# Nanobody mutations against a Caulobacteraceae carrier domain-containing protein

The target was a carrier domain-containing protein from Caulobacteraceae.

Target sequence: MIAEQRRAACDPRIDGIVQGLLAKRGRPAVTDLDQDLNEAGLTSVDMVNLMLAVEGEFDIEIPAALMKPEHFRTLRAIEALVAKVTAA

Starting nanobody, numbered sequentially along the chain: QVQLVETGGGSVQAGDSLTLSCAASERTSIIIVIGWYRQVPGKEREPVAALEVWGGKANYADSVEGRFTISRDNAKNTMYLRMSSLKPEDTAVYYCAADTLSRSRSYEYYWGQGTQVTVSS

In silico complex, binder last:
Amino acid sequence: MIAEQRRAACDPRIDGIVQGLLAKRGRPAVTDLDQDLNEAGLTSVDMVNLMLAVEGEFDIEIPAALMKPEHFRTLRAIEALVAKVTAA
Amino acid sequence: QVQLVETGGGSVQAGDSLTLSCAASERTSIIIVIGWYRQVPGKEREPVAALEVWGGKANYADSVEGRFTISRDNAKNTMYLRMSSLKPEDTAVYYCAADTLSRSRSYEYYWGQGTQVTVSS
Repeated sequence: MIAEQRRAACDPRIDGIVQGLLAKRGRPAVTDLDQDLNEAGLTSVDMVNLMLAVEGEFDIEIPAALMKPEHFRTLRAIEALVAKVTAA
Repeated sequence: QVQLVETGGGSVQAGDSLTLSCAASERTSIIIVIGWYRQVPGKEREPVAALEVWGGKANYADSVEGRFTISRDNAKNTMYLRMSSLKPEDTAVYYCAADTLSRSRSYEYYWGQGTQVTVSS
């Protein structure tokens, strides 16, 4: 349990945003970085809120061309997107 | 701002099939649901089919379930309504519609111009 929380693959800020949205829906935490977040219980409205929360947390503006469901479908995808935007 | 453009309407006979298309323009508002409504003159618009963009789940009005299929081509940003086993009571103007959410978290609704579908006996 605790070892999974320490995995370097997921930024704690991204993890916190996603788990917070899941908790608001009464859903269990997601530990698999490749779990489909829609299947885990997040809605399309949650996806939009997720996108906006990520922008606020990382102080970035995600280009409109990248604000697509595929970039926010999993924890891994979100982390990859943030890395891409911040490297630019 | 989202612009929706319908194509594919026309006149057919009962039992025929017809496919409607809806092309959505790229904008700053995020589309969360996209679908079809229809309207017979003198009546209220009624929902026909809707697709939740993120989850890909489709919902249908009881009157068309099993006959109509909604689908999306992600590469072309285009949604389709395949209508089979058409009946005269399917005659209506069909509108593409989108529920969107802006960056300020305001819900916005957009409608296409409509395309006529006429089904003769």

Every structure and binding outcome described here was computed rather than measured.

Mutant 1. I30Y+R103F+Y107N altered the binder's CDR1 and CDR3 loops. I30 had rested on target V48, M51 and M67, and Y107 had grazed V45. R103 had contacted target L52, formed a salt bridge with E55 and hydrogen-bonded to the I62 backbone. Compared with the starting design, the mutant was predicted to have reduced affinity. It could not be placed reliably on the target. Losing the salt bridge may have contributed, but no mutation could be singled out.

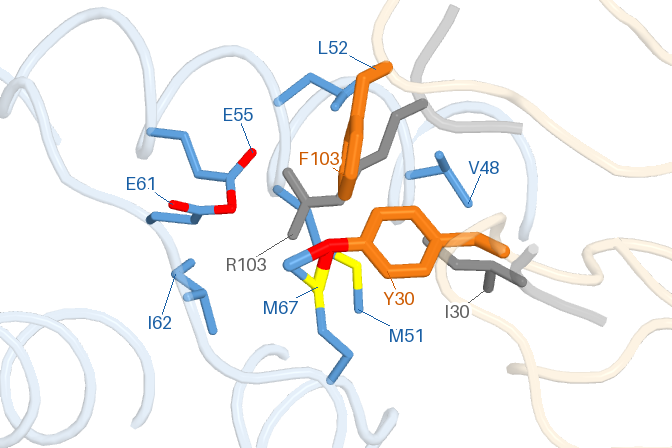
I30Y+R103F near target V48, M51, L52, E55 and M67, with old side chains gray, new ones orange and target residues blue. Dashes in these pictures mark polar contacts in a single prediction; the discussion ignores those that don't recur across predictions.

Mutant 2. I32K+G55N+R103K changed a residue in each CDR. I32 had touched target S44, G55 had brushed N38, and R103 had engaged L52, E55 and I62. The mutations rendered the binder less potent in the prediction, and its pose was uncertain. Keeping a positive charge at 103 was not enough in this combination.

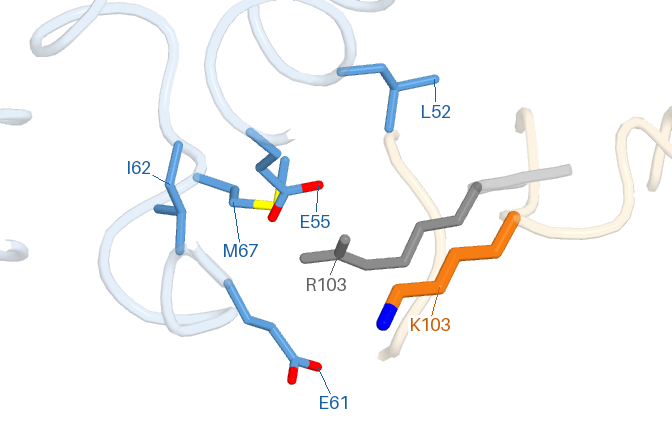
R103K laid onto the earlier pose, near target L52, E55 and I62.

Mutant 3. Next came W54Q in CDR2, where the tryptophan had covered target L37, N38, L42, T43, S44, M47, P69 and R73. The mutation hurt predicted binding, and no dependable pose emerged. Glutamine was probably too small and polar to replace a broad aromatic surface.

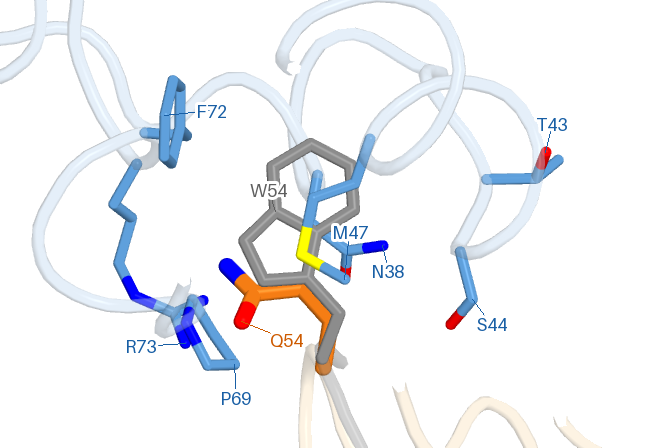
W54Q laid onto the earlier pose, near target N38, S44, M47, P69 and R73.

Mutant 4. L101N replaced a CDR3 leucine that had leaned against V48 on a target helix. It weakened modelled binding, so the starting design remained the running best. The new contacts were unresolved, but a polar amide was probably a poor partner for valine's hydrocarbon side chain.

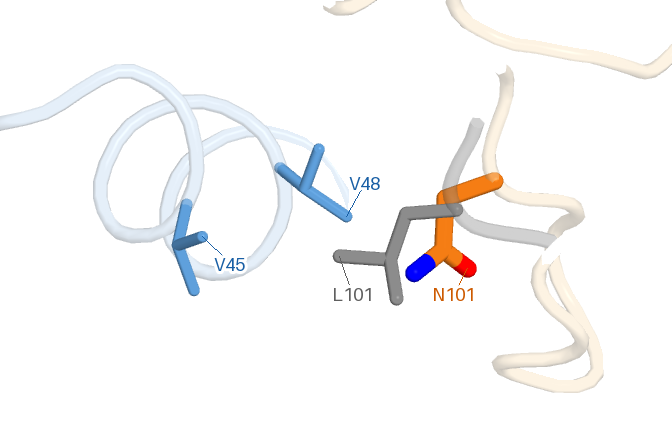
L101N near target V45 and V48.

Mutant 5. I32H changed the CDR1 residue lying against target S44. With I32H, the predictions suggested, the binder might well bind far more avidly, and it became the running best. H32 contacted target S44 and V45 and made a backbone hydrogen bond to S44, as did binder V53. Binder W54 reached target V48 and traded its backbone bond to R73 for one to N38, while binder R103 lost its bond to I62. A closer fit around S44 may have explained the gain.

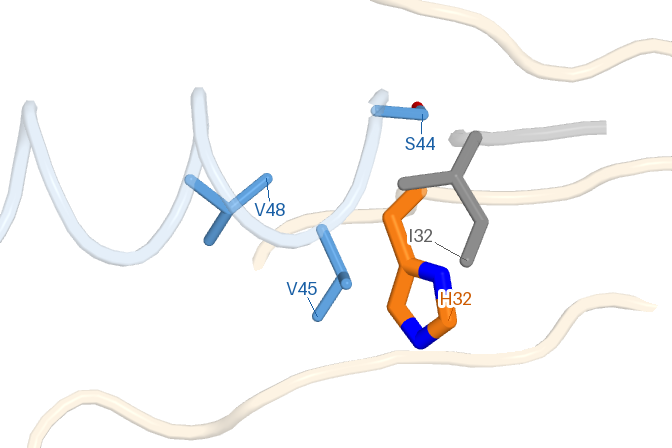
I32H near target S44, V45 and V48.

Mutant 6. Y107I replaced a CDR3 tyrosine that now sat against target V45. Its effect on computed binding was strongly detrimental. No reliable pose was found, although the shorter, branched isoleucine plausibly lacked the reach of the ring.

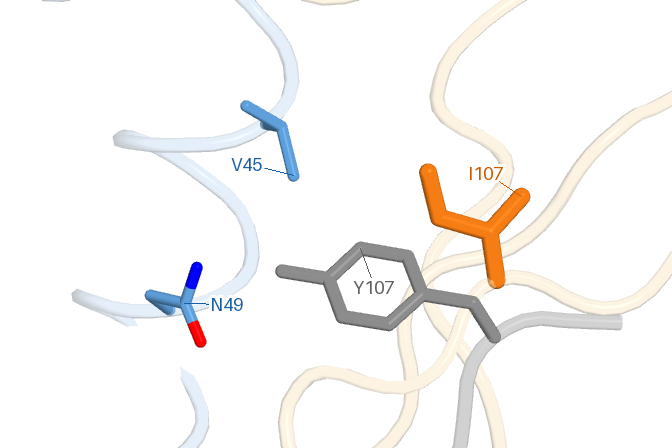
Y107I laid onto the earlier pose, near target V45 and N49.

Mutant 7. H32I+G55V+D99L restored isoleucine at 32 and added hydrophobic residues to CDR2 and CDR3. H32 had engaged target S44 and V45, G55 had skimmed N38 and S44, and D99 had lacked a consistent partner. Compared with the running best, the mutant was predicted to have greatly enhanced affinity, and it was carried forward. In a shifted pose, I32 met target S44, V45 and V48, V55 met N38 and T43 with a backbone hydrogen bond to S44, and L99 just reached V45. Binder E52 gained a hydrogen bond to the S44 backbone, W54 a contact with F72, and R105 a salt bridge with E55. Binder I30, W54 and R103 left target V48, M51 and L52, respectively. Filling space at 55 or removing the charge at 99 may have reseated the loops, but their contributions were not separated.

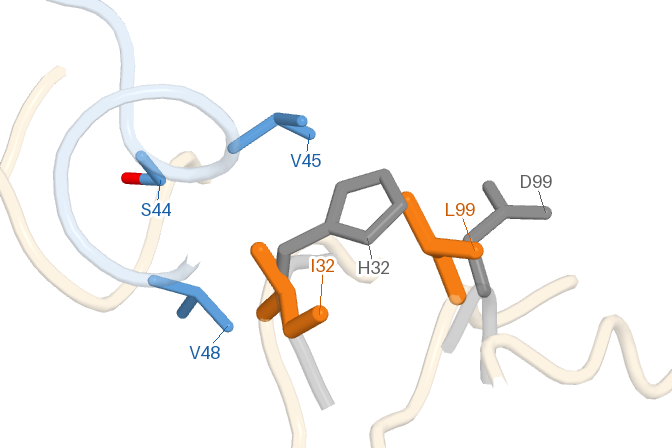
H32I+D99L near target S44, V45 and V48.

Mutant 8. V33I+A58R+Y107I spanned all three CDRs. V33 had grazed target S44 and A58 had made no lasting contact, while Y107 had lain across V48 and L52 and hydrogen-bonded to N49. The combination rendered the modelled binder less potent. I33 brushed target V45, R58 found no partner, and I107 kept only a faint contact with N49. Losing the tyrosine's interactions probably outweighed a new backbone bond from binder V55 to target N38.

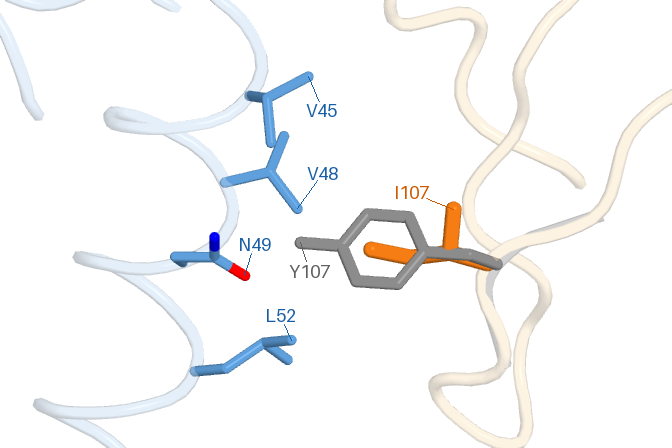
Y107I near target V45, V48, N49 and L52.

Mutant 9. Y109L concerned a CDR3 tyrosine with no regular contact with the target. It badly hurt predicted binding and left the binder's placement uncertain. Direct contacts did not explain this, though the ring may have supported the loop's shape.

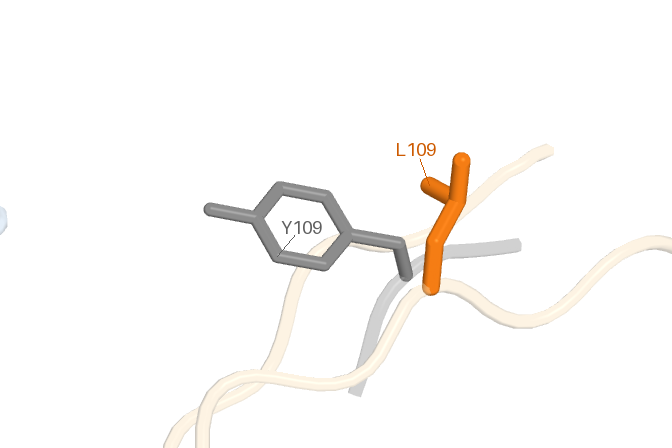
Y109L, with no target residue close enough to draw.

Mutant 10. V33I alone enlarged the CDR1 residue that had lightly touched target S44. It left computed binding essentially unchanged and was not retained. I33 grazed target V45 instead, suggesting that this peripheral position had room for an extra carbon but little use for it.

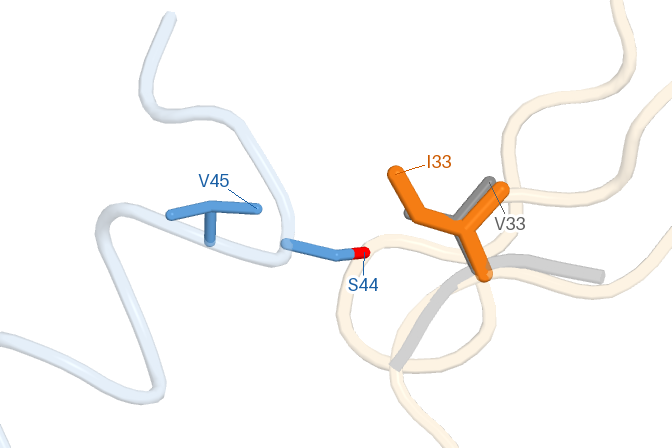
V33I near target S44 and V45.

Mutant 11. I32L+V55I+L101I exchanged similar aliphatic residues. I32 had contacted target S44, V45 and V48, V55 had engaged N38, T43 and S44, and L101 had spanned V48 and L52. With these mutations, the binder was expected to bind far less avidly. L32 only skimmed V48, I55 kept just N38, and both I101 and binder Y107 lost L52. Side-chain shape apparently mattered even with hydrophobicity conserved, although the responsible position was unclear.

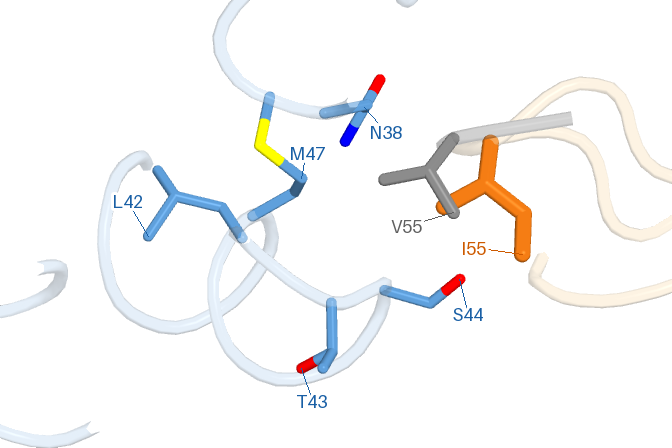
V55I near target N38, T43 and S44.

Mutant 12. E108R reversed the charge of a CDR3 residue that had no stable target contact. The predicted effect was strongly detrimental. R108 also stayed clear of the target, yet binder E52 lost its bond to S44, and R105 its bonds to E55 and I62. Binder I30 settled onto target V48, M51 and L52. The effect seemed indirect, perhaps arising from a changed CDR3 conformation.

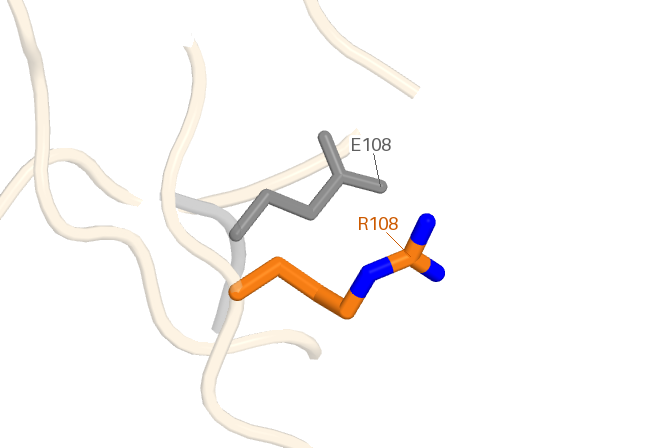
E108R, with no target residue close enough to draw.

Mutant 13. Y107I, made alone on the running best, removed the ring that had covered target V48 and L52 and the hydrogen bond to N49. It was predicted to reduce affinity sharply. I107 made only glancing contact with N49. This helix face seemed to suit tyrosine, which offers both a broad nonpolar surface and a polar tip.

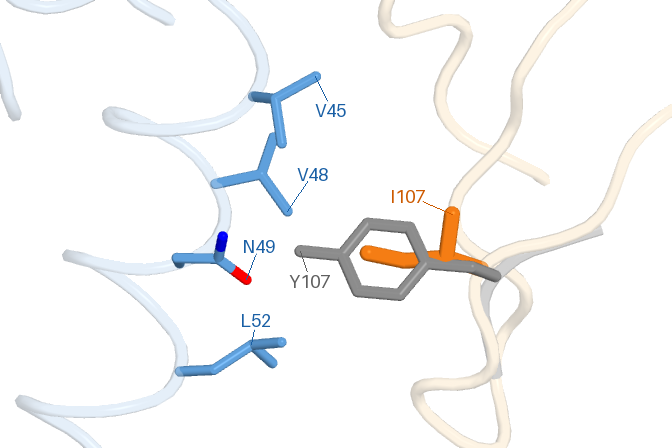
Y107I near target V45, V48, N49 and L52.

Mutant 14. R105H replaced a CDR3 arginine that had lain along target L52 and M67, paired with E55 and hydrogen-bonded to the I62 backbone. It rendered the binder far less potent in the prediction. H105 retained only L52, binder E52 lost its bond to S44, and Y107 came off V48 and L52. Binder R103 took over the E55 salt bridge and I30 gained V48 and L52, without making up the loss. Histidine, shorter and mostly neutral, probably could not span the same nonpolar and acidic sites.

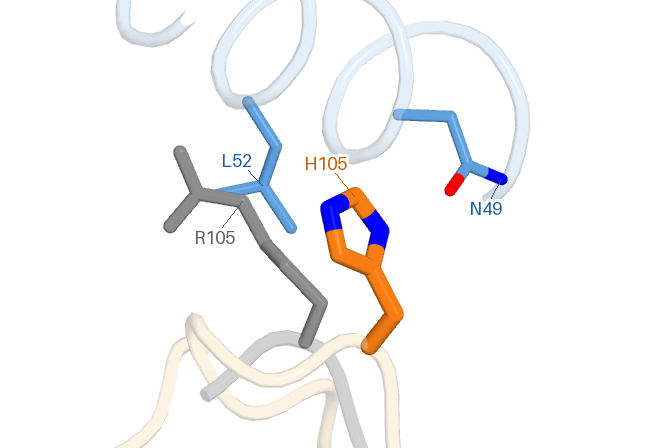
R105H near target N49 and L52, with the old binder laid onto the new pose.

Mutant 15. Y107I+E108R+Y109L changed a CDR3 stretch in which only Y107 had held the target, at V48, N49 and L52. It hurt modelled binding. I107 touched those residues lightly, while R108 and L109 had no steady partners. Each mutation alone had been more damaging than the combination, which the contacts did not explain.

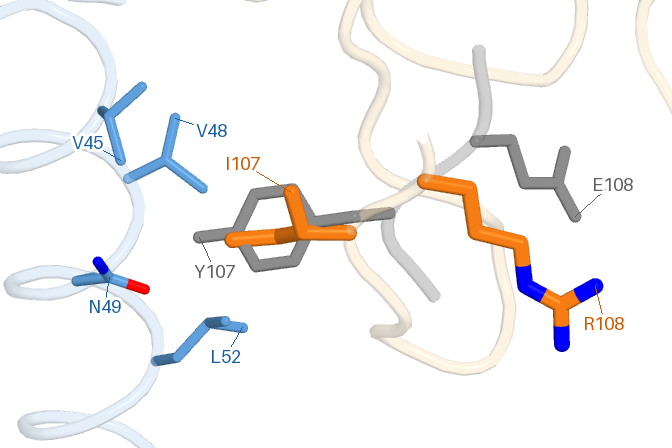
Y107I+E108R near target V45, V48, N49 and L52.

Mutant 16. E52S+V55A+R105L shortened side chains in CDR2 and CDR3. E52 had bonded to the target's S44 backbone, V55 had engaged N38, T43 and S44, and R105 had reached L52, E55, I62 and M67. The mutations greatly weakened predicted binding, leaving no trustworthy pose. The binder may have lost its hold around S44 and E55 at once.

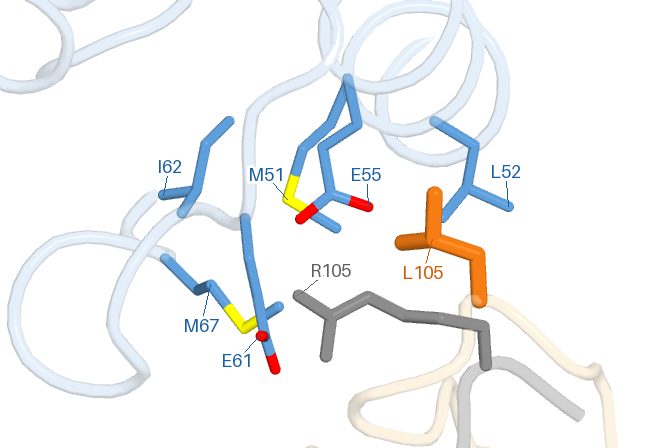
R105L laid onto the earlier pose, near target L52, E55, I62 and M67.

Mutant 17. E52S+V53I+L99F replaced the glutamate bonded to target S44, a CDR2 valine that had grazed S44 and P69, and the leucine that had brushed V45. With these mutations, the binder was expected to bind much less avidly. The pose moved: S52 merely skimmed S44, I53 kept its light contacts, and F99 had none that lasted. Binder R105 lost its bonds to target E55 and I62, W54 traded F72 for M51, and I30 gained V48 and L52. Serine's short reach or the added bulk elsewhere could have caused the shift.

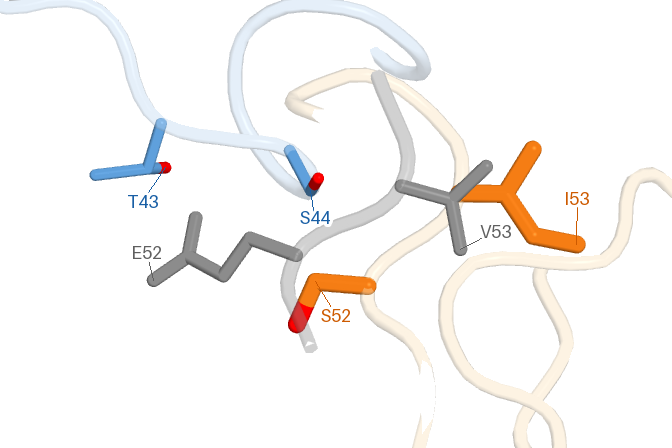
E52S+V53I near target T43 and S44.

Mutant 18. I30L+L99M+Y107L altered CDR1 and CDR3, where I30 had rested on target M67, L99 had grazed V45, and Y107 had engaged V48, N49 and L52. The computed effect on binding was strongly detrimental. M99 sat more firmly against V45, but L30 lost M67 and L107 only brushed V48. Removing the tyrosine was a likely contributor, given Y107I, though it was not isolated here.

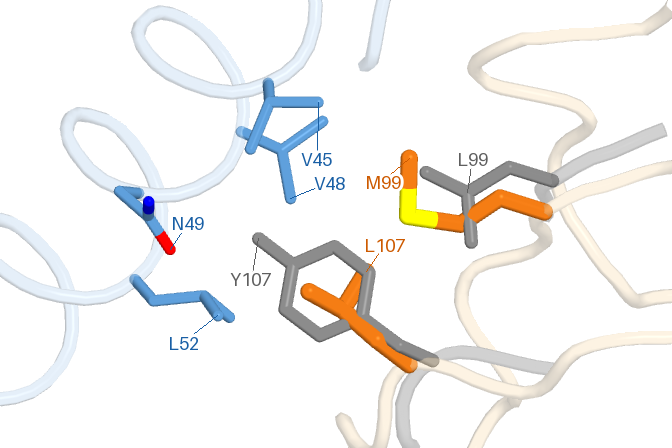
Y107L+L99M near target V45, V48, N49 and L52.

Mutant 19. I31P changed a CDR1 residue with no persistent target contact. Compared with the running best, it was predicted to roughly preserve affinity, and it was not carried forward. P31 likewise stayed off the target, and the loop apparently tolerated proline's restricted backbone.

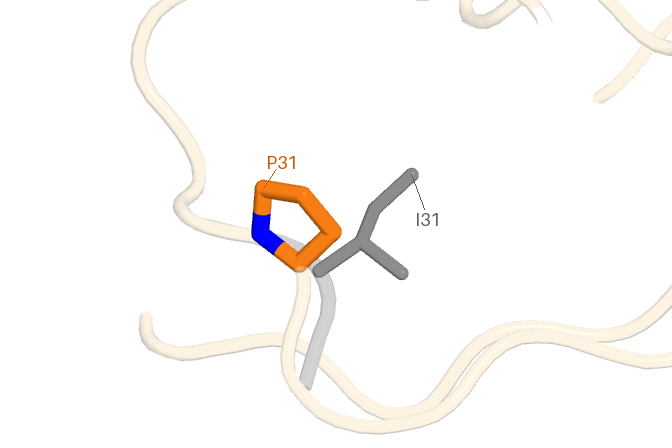
I31P, with no target residue close enough to draw.

The best design overall was mutant 7, which had a confidently modelled interface and was predicted to bind far better than the start. Because position 32 had returned to isoleucine, its net change was G55V+D99L.

Final sequence: QVQLVETGGGSVQAGDSLTLSCAASERTSIIIVIGWYRQVPGKEREPVAALEVWVGKANYADSVEGRFTISRDNAKNTMYLRMSSLKPEDTAVYYCAALTLSRSRSYEYYWGQGTQVTVSS

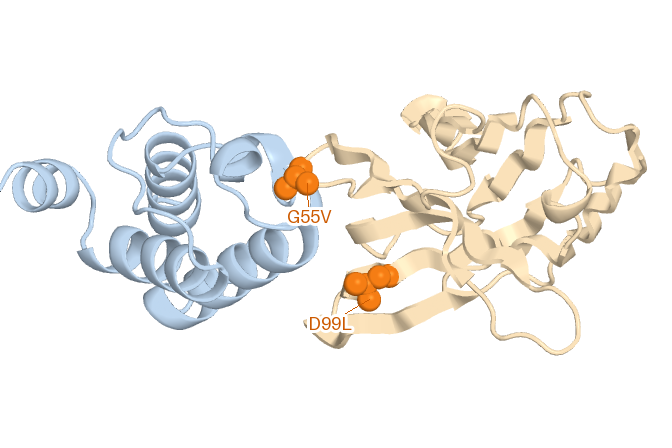
The final complex, with the target pale blue, the binder pale orange and the G55V+D99L side chains as orange spheres.

The predictions favored a binder that covered the target's helical surface from S44 to L52 with well-fitted nonpolar side chains and made polar bonds at either end. In CDR2, that meant a large aromatic W54 against target M47, V48, M67, P69 and F72, a compact V55 against N38 and T43, and E52 bonded to the S44 backbone. In CDR1, I32 lay against target S44, V45 and V48, and I30 against M67, although histidine at 32 had been favored in the earlier pose. In CDR3, L101 and Y107 covered target V48 and L52, with the tyrosine also bonding to N49, while the long, positive R105 reached E55 and the I62 backbone. Evidence for binder positions 30, 52, 55 and 99 came only from combined mutations.

The predictions disfavored polar amides at binder 54 or 101, aliphatic replacements for Y107, histidine at 105, and the combined reshaping of 32, 55 and 101. They also favored keeping binder E108 and Y109, which mattered despite having no steady contact with the target.